# Side-chain requirements for an antibody Fv against a bacterial VRR-NUC domain protein

## The site and the starting interface

An exposed helical surface that mixes leucines and a tryptophan with aspartates poses a double problem: a binder has to cover the nonpolar side chains while leaving the carboxylates either solvated or paired. Such a surface, on a bacterial VRR-NUC domain-containing protein, was the target of an antibody Fv. All structures were computed and every statement about binding was inferred from them, with nothing measured.

Target sequence: MPGLERDATRWGRRTVTASRCPDDRISEKAFSQLVVDLAHLLGWSVYRTWLSVRSPAGFPDLVLAKPGRPLILAELKSERGRLSPAQEQWLAVLRQVPGIAVFVWRPSDWDAIVAVLQGVGDGAAP

Starting Fv: VH: DVQLVESGGGLVQPGGSLRLSCTVSGITFIFDLFTWVRQAPGKGLEYIGYIYSGGGTNYADSVKGRFTISKDTSKNTVYLQMNSLRAEDTAVYYCARLSLRRRAFDLWGQGTLVTVSS VL: DIQMTQSPSTLSASVGDRVTITCQSSQNIYDGYNFSWYQQKPGKAPKLLIYWASTLQSGVPSRFSGSGSGTEFTLTISSLQPDDFATYYCAGYDSGSGFTFGQGTKLEIK

The predicted pose of the binder on its target:
């Protein structure tokens, strides 16, 4: 059963609330930069795994850290992008690790991403 | 081109309420952040707060509990609801776009004057 | 809350002068990403000059420059023009309290 903030499929596919046209055309690269900029605004430290030439295939694109919050690992996709088998395998392992939150985020998830990074509605104390 | 136009300023008595509007043209709300900044006569700039596309907000400590930022996406309008107004709230109120990338206010409206006086 | 302290509060200068305005933050602003400079003329809204501490906003003349990191930031005008007489504000960002502006520096004609 998906957890509310750790199950990206629940959040990511259900929270489209804004303009339709730009969402479908935003590249994964542009979306990634928006998520990084948002995380920085909200006080998160961001590690982008694509900067590491030794990173294993399929590991999530972002590691987000903030004192008092669970570590977040997020795979970023364009609206229509598909997970690779390697990505699916990593997500399955990481979702079994206690104390972390694991997401697949798409542009249509923007309002949910903001809510997660703000901590609104999850009730978790730092 | 993007424009921000504030309205709703005027004279109000201490303890009163007033709602300001900021009408936005030429942009979408989905990724943009909108901010209220005020300036008392002859004084410097003071940040009030911002709002995300999904309605999440951030506020300066000086106005928490008294001011509320909201939006109506169908009207491309951001609001500032000001309650329990005090003389110290007398200022020109600006609407500004907070660029997520720049973390800076890259677009400003003309401002609207609020005067709190008995 | 973050505090932003500008100096000087008022600066008198002549056309052609090199002027420097300093802003100090009460907290470390890592790499300057959360630091910006604004210009405001009487009766007008502020205008963004510099973001990320040192990057010029589009349309800003190259005589403006910004530098600094950590807790100390500087705005420099290399050769003052008549259009540059205005009030200048720094701003810093903290995720808990949001933005804080410095108190302003009024640049006046000598």
């Amino acid at each position: 059963m998906p957890g509310l903030e750790r199950d990206a499929t629940r959040w990511g596919r259900r929270t489209v609330t804004a303009s339709r046209c730009p969402d479908d055309r935003i590249s994964e690269k542009a979306f990634s930069q928006l998520v990084v900029d948002l995380a920085h605004l909200l006080g998160w430290s961001v590690y982008r795994t694509w900067l590491s030439v030794r990173s294993p295939a399929g590991f999530p694109d972002l590691v987000l850290a903030k004192p008092g919050r669970p570590l977040i690992l997020a795979e970023l996709k364009s609206e229509r992008g598909r997970l690779s088998p390697a990505q699916e395998q990593w997500l399955a392992v990481l979702r079994q690790v206690p104390g972390i939150a694991v997401f697949v985020w798409r542009p249509s998830d923007w309002d949910a991403i903001v809510a997660v990074l703000q901590g609104v509605g999850d009730g978790a104390a730092p | 081109d993007v424009q921000l136009v504030e309205s709703g300023g005027g004279l109000v008595q201490p303890g009163g309420s007033l709602r300001l509007s900021c009408t936005v043209s030429g942009i979408t709300f989905i990724f943009d952040l909108f901010t209220w900044v005020r300036q008392a006569p002859g004084k410097g700039l003071e940040y009030i707060g911002y709002i995300y596309s999904g309605g999440g907000t951030n506020y300066a400590d000086s106005v928490k509990g008294r001011f509320t930022i909201s939006k109506d996406t169908s009207k491309n309008t951001v609001y500032l609801q000001m309650n329990s107004l005090r003389a110290e709230d007398t200022a020109v109120y600006y609407c500004a776009r907070l660029s997520l990338r720049r973390r800076a206010f890259d677009l400003w409206g003309q401002g609207t004057l609020v005067t709190v006086s008995s | 809350d973050i505090q932003m302290t500008q100096s000087p509060s008022t600066l008198s200068a002549s056309v052609g002068d090199r002027v420097t305005i300093t802003c100090q933050s009460s907290q470390n602003i890592y790499d300057g990403y959360n630091f910006s400079w604004y210009q405001q003329k009487p009766g007008k809204a502020p205008k963004l000059l510099i973001y990320w501490a040192s990057t010029l906003q589009s349309g800003v003349p190259s005589r403006f420059s910004g530098s600094g990191s950590g807790t100390e930031f500087t705005l420099t005008i290399s050769s003052l023009q008549p259009d540059d007489f205005a009030t200048y504000y720094c701003a810093g960002y903290d995720s808990g309290s949001g933005f804080t502006f410095g108190q302003g520096t009024k640049l006046e004609i000598k």

Binder residues carry the prefix H: (heavy chain) or L: (light chain), and target residues carry none. Numbering is sequential along each chain and follows no antibody scheme. Each step mutated the best design so far, the incumbent, and was compared with it.

At the start, the three heavy-chain CDR loops covered a nonpolar patch that included L34, L38, L41, W110 and V114. At its edges, H:R101 formed a salt bridge with D37, H:S53 and the H:G54 backbone hydrogen-bonded to D111, and the H:T57 backbone bonded to Q118. CDR-L3 met L41 and L42.

## CDR-H1 and CDR-H3 on the nonpolar patch

Step 1 introduced H:F31S in CDR-H1, where the phenylalanine had rested against I26, L34 and W110. The variant was predicted to be a weaker binder than the incumbent and was discarded. The Fv adopted a different pose, with the serine only grazing V114 and Q118. A small polar side chain probably could not replace the ring as an anchor on this nonpolar surface.

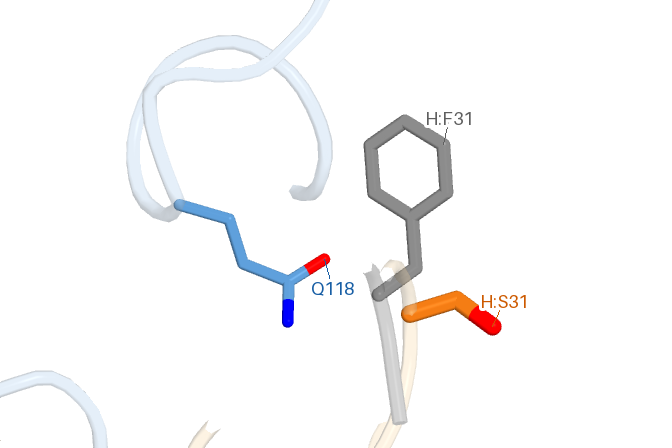
H:F31S and target Q118, with the old binder laid onto the new pose, the old side chain in gray, the new one in orange and the target residue in blue. Throughout, dashed lines are the polar contacts of just the one model drawn; the text goes by what most predictions agree on, which may be fewer bonds.

Step 2 made H:R103A in CDR-H3, truncating an arginine that had lain against L41. In the prediction, the variant engaged the target far less strongly than the incumbent did, and the arginine stayed. The Fv could not be placed reliably, so no new contacts could be assigned. One lost contact hardly explained so large an effect; the arginine may also have supported the loop or complemented the site's acidic residues.

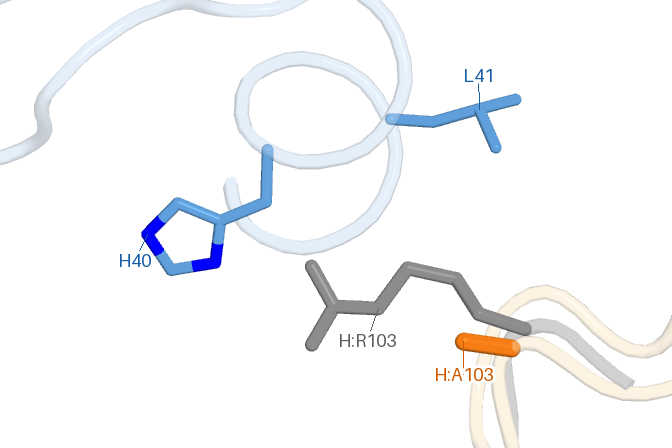
H:R103A with target H40 and L41, the variant laid onto the earlier design's pose.

Step 3 tested H:L100W at a CDR-H3 leucine that had touched D37, L38, L41 and W110. The mutation decreased predicted affinity and was not kept. In a different pose, the tryptophan reached D37 and L41 but neither L38 nor W110, suggesting that the indole was too large for the leucine's place.

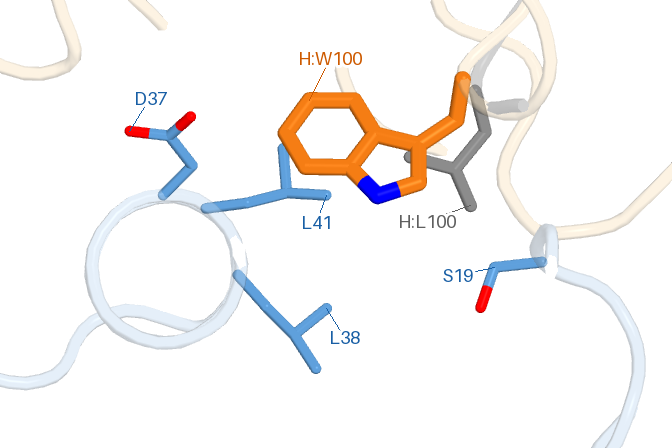
H:L100W with target S19, D37, L38 and L41, the old binder laid onto the new pose.

## Where CDR-H1 meets CDR-H2

Step 4 introduced H:D32N at a CDR-H1 aspartate with no persistent target contact. Owing to this mutation, the modelled complex strengthened, and the variant became the incumbent. The asparagine made no lasting contact either, but the pose shifted: H:F31 reached P107 and H:K71 formed a salt bridge with D111. Meanwhile H:S53 and H:G54 lost their hydrogen bonds to D111, and H:L100 left L41. The benefit appeared indirect, perhaps arising from the removal of a negative charge from a binder facing acidic residues.

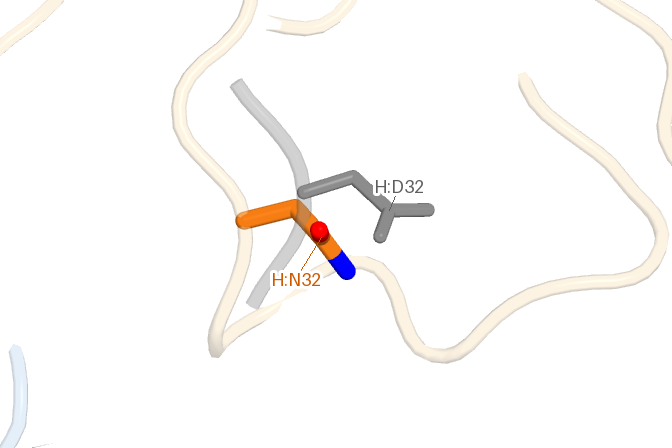
H:D32N, with no target residue near enough to be drawn.

Step 5 made H:L33F at the next position, where leucine had only brushed L38 and L41. Predicted binding was stronger than that of the incumbent, and the mutation was carried forward. The phenylalanine packed against L38, L41 and V114, probably because its ring spanned a gap that leucine had left. As the pose adjusted, H:S53 and H:G54 regained their bonds to D111. The H:K71 salt bridge, the H:F31 contact with P107 and a hydrogen bond from the H:I30 backbone to W110 were lost.

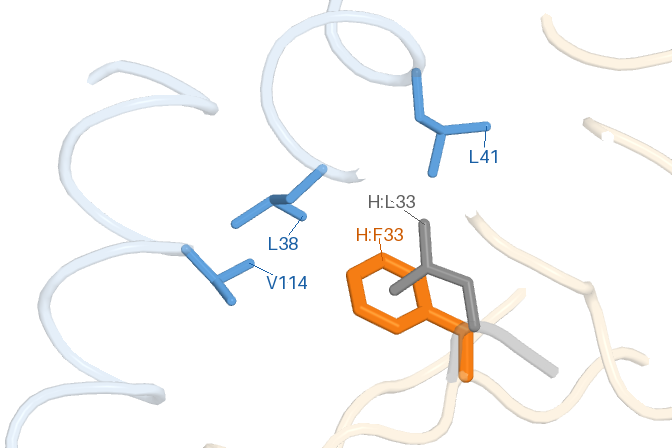
H:L33F with target L38, L41 and V114.

Step 6 combined H:Y52L and H:G55S in CDR-H2 with H:S99N in CDR-H3. The tyrosine had by then settled against D111 and V114, while the glycine had skimmed A125 and the serine D7. For predicted binding, the combination was beneficial, and all three mutations entered the incumbent.

In the shifted pose, H:L52 lay against L41, L42 and V114 and made a backbone hydrogen bond to W110. H:S55 only grazed Q118, and H:N99 had no stable partner. H:F33 moved from L38, L41 and V114 to L34 and W110, H:F31 recovered P107, and H:S53 packed against D111. The fit of leucine among aliphatic side chains offered a plausible explanation, although this step alone could not apportion the gain.

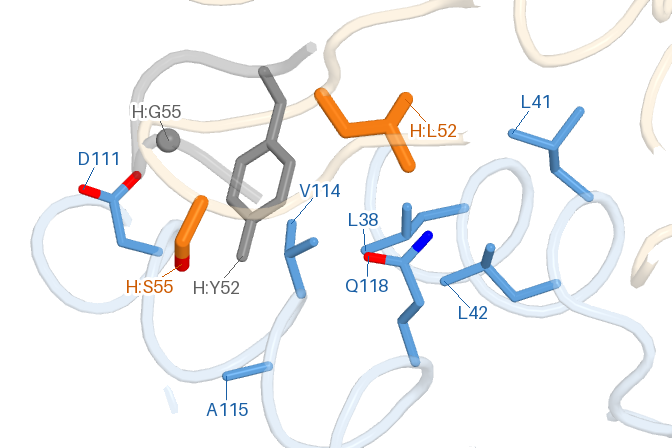
H:Y52L and H:G55S with target residues including L41, L42, D111, V114 and Q118.

## CDR-L3 and the outer part of CDR-H1

Step 7 introduced L:Y93L in CDR-L3, where the tyrosine had both packed against L41 and hydrogen-bonded to its backbone. The variant was predicted to be neither stronger nor weaker, so the incumbent stood. Leucine kept the packing without the bond. With a shift in pose, L:S97 bonded to the L41 backbone and replaced L:S95 against L42, while H:L98 reached L41. These contacts may have compensated for the missing hydroxyl.

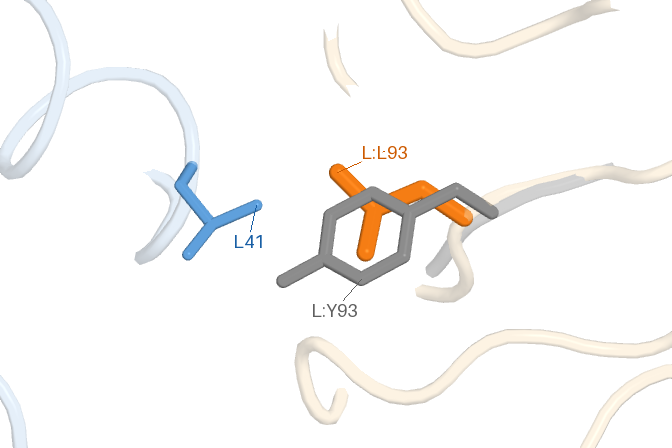
L:Y93L with target L41.

Step 8 made H:I30S in CDR-H1, removing an isoleucine that had leaned on P22. The modelled variant engaged the target about as strongly as the incumbent did and was not adopted. The pose shifted and the serine found no regular partner, which suggested that the P22 contact had contributed little.

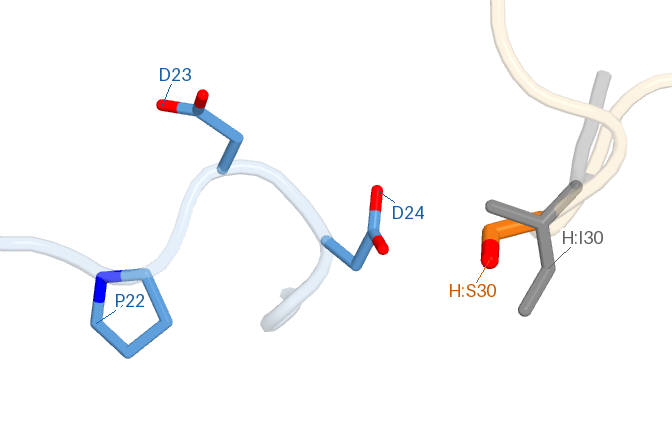
H:I30S with target P22, D23 and D24.

Step 9 tested H:F31Y, adding a hydroxyl to a ring that now contacted W11, I26, L34, P107 and W110. The mutation did not appreciably alter predicted affinity, and phenylalanine was retained. In a shifted pose, the tyrosine kept only I26 of those partners and hydrogen-bonded to its backbone, possibly offsetting the lost packing. Together with the serine result, this pointed to a preference for a large ring here.

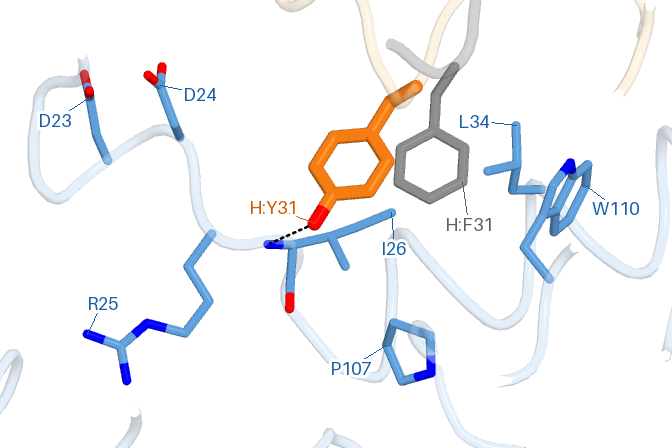
H:F31Y with target residues including I26, L34, P107 and W110.

## CDR-H2 and the loops around L41

Step 10 introduced H:L52W, replacing the leucine that contacted L41, L42 and V114 and bonded through its backbone to W110. With this mutation the computed complex weakened, and the incumbent remained. Tryptophan kept the nonpolar partners and added Q118, but lacked the bond to W110. The pose shifted, bringing H:F33 onto L38 and V114 while breaking the H:T57 backbone bond to Q118 and the H:I30 contact with P22. The added bulk probably displaced the loop from its hydrogen-bonding position.

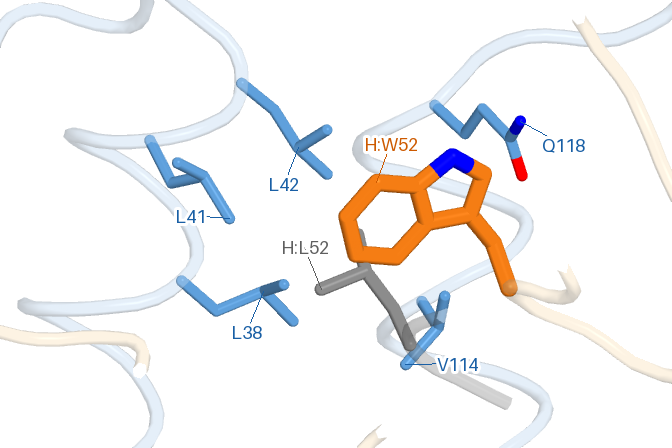
H:L52W with target L38, L41, L42, V114 and Q118.

Step 11 combined H:F33V, H:L100I and L:Y93H. The phenylalanine had touched L34 and W110, the leucine had touched D37, L38 and W110, and the tyrosine had held L41 by packing and a hydrogen bond. Predicted binding was weaker than that of the incumbent, and the set was dropped.

H:V33 made no sustained contact, H:I100 exchanged W110 for L41, and L:H93 preserved both of the tyrosine's interactions. In the shifted pose, H:L98 and L:F99 replaced H:L52 and H:R103 against L41, H:L52 reached Q118, and H:I30 left P22. Reduced coverage of W110 was a possible cause, but no mutation was tested separately.

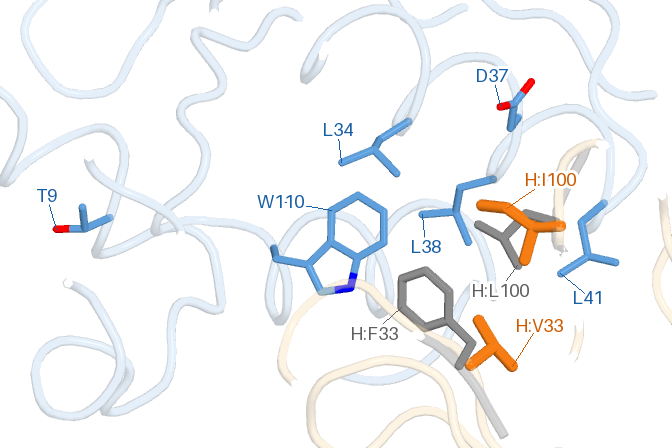
H:L100I and H:F33V with target residues including L34, D37, L38, L41 and W110.

Step 12 brought together H:S53N, H:G56T and L:Y93M. The serine had sat against D111 and V114, the glycine had lightly touched V114 and Q118, and the tyrosine had held L41 as before. For predicted binding, the combination was very harmful, and it was rejected.

H:N53 kept the serine's partners and bonded to the D111 backbone, H:T56 had no consistent contact, and L:M93 retained only the packing against L41. As the pose shifted, H:L52 lost L41 and its bond to W110 but reached Q118, and H:F31 lost P107. H:F33 gained L38, and the H:I30 backbone bonded to W110. These exchanges did not readily explain the size of the loss; replacing a flexible glycine with threonine may also have strained CDR-H2.

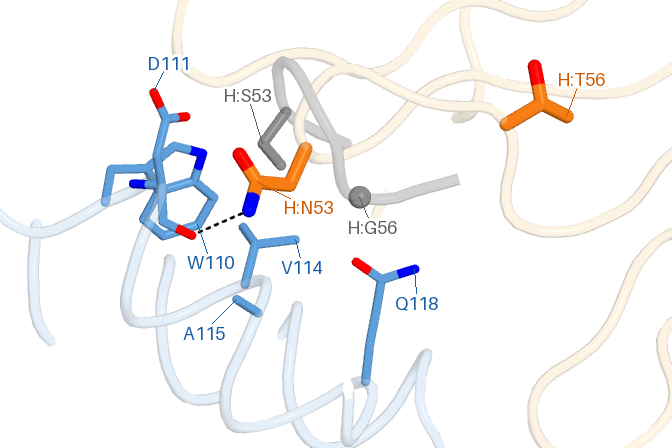
H:S53N and H:G56T with target W110, D111, V114, A115 and Q118.

Step 13 made H:S53H alone, at the same serine beside D111 and V114. The mutation lowered predicted affinity and was set aside. Histidine packed against W110 and hydrogen-bonded to D111, but the H:L52 backbone bond to W110 and the H:F31 contact with P107 disappeared. Both had also been lost in the variant containing H:S53N, suggesting that larger residues here disturbed neighbouring interactions.

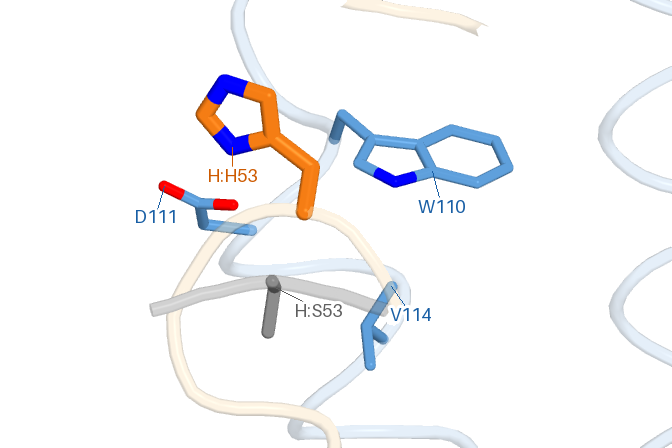
H:S53H with target W110, D111 and V114.

Step 14 introduced H:L52Y, restoring the original residue where leucine met L41, L42, V114 and W110. The variant was predicted to be the weaker binder, and leucine stayed. The tyrosine held no stable contact. In the shifted pose, H:F33 traded W110 for L38 and V114, H:K71 paired with D111, H:S53 lost its packing against D111, and H:I30 left P22. Because H:S55 and H:N99 were still present, this reversion isolated a contribution from H:L52, probably its more compact fit.

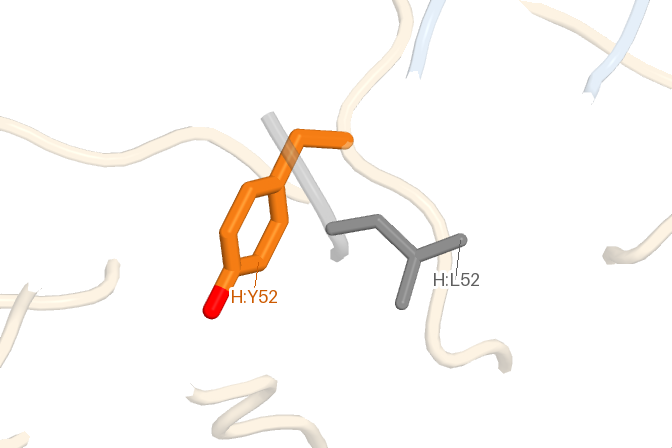
H:L52Y, with the old binder laid onto the new pose and no target residue near enough to be drawn.

Step 15 tested H:L52P at the same leucine, with its aliphatic contacts and backbone bond to W110. The variant was expected to engage the target less strongly than the incumbent did and was discarded. Proline made only glancing contact with V114 and Q118. The pose shifted so that H:F33 reached L38 and L41 and the H:I30 backbone bonded to W110, while packing was lost between H:I30 and P22, H:F31 and P107, and H:S53 and D111. Proline's short reach and constrained backbone, which lacks an amide hydrogen, probably suited neither of leucine's roles.

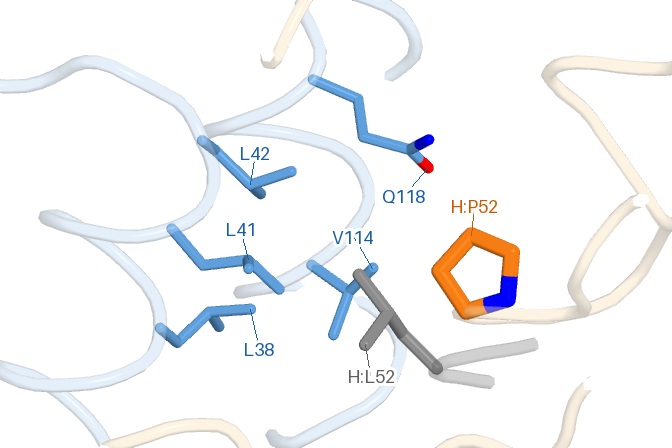
H:L52P with target L38, L41, L42, V114 and Q118.

## The interface as a whole

The best design was the incumbent established in step 6, carrying H:D32N, H:L33F, H:Y52L, H:G55S and H:S99N. It was predicted to bind far better than the starting Fv, and its interface was modelled with confidence.

Final Fv: VH: DVQLVESGGGLVQPGGSLRLSCTVSGITFIFNFFTWVRQAPGKGLEYIGYILSGSGTNYADSVKGRFTISKDTSKNTVYLQMNSLRAEDTAVYYCARLNLRRRAFDLWGQGTLVTVSS VL: DIQMTQSPSTLSASVGDRVTITCQSSQNIYDGYNFSWYQQKPGKAPKLLIYWASTLQSGVPSRFSGSGSGTEFTLTISSLQPDDFATYYCAGYDSGSGFTFGQGTKLEIK

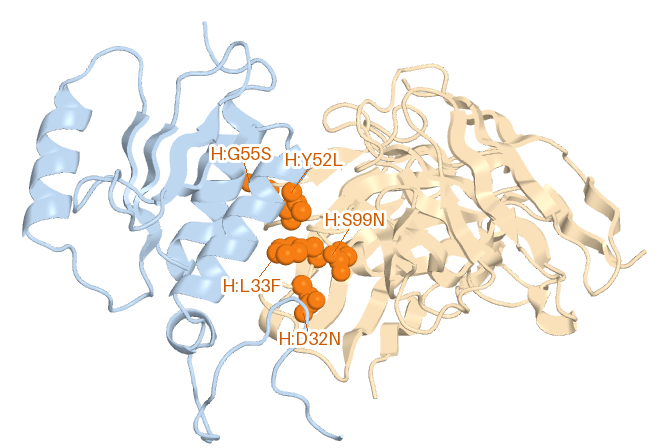
The whole final complex, with the target in pale blue, the binder in pale orange and the side chains that differ from the start as orange spheres.

The predictions favored nonpolar side chains of matched size over the patch formed by L34, L38, L41, L42, W110 and V114: aromatic rings at H:31 and H:33, and leucines at H:52 and H:100. They also favored neutral asparagine over aspartate at H:32, a small serine at H:53 beside D111, arginine at H:103, and a CDR-H2 backbone able to bond to W110 and Q118. H:30 tolerated serine, and L:93 tolerated leucine.

They disfavored truncating H:F31 or H:R103, placing tryptophan at H:100 or histidine at H:53, and putting a bulky aromatic or proline at H:52. Valine at H:33 and threonine at H:56 were suspect, although each appeared only alongside other mutations.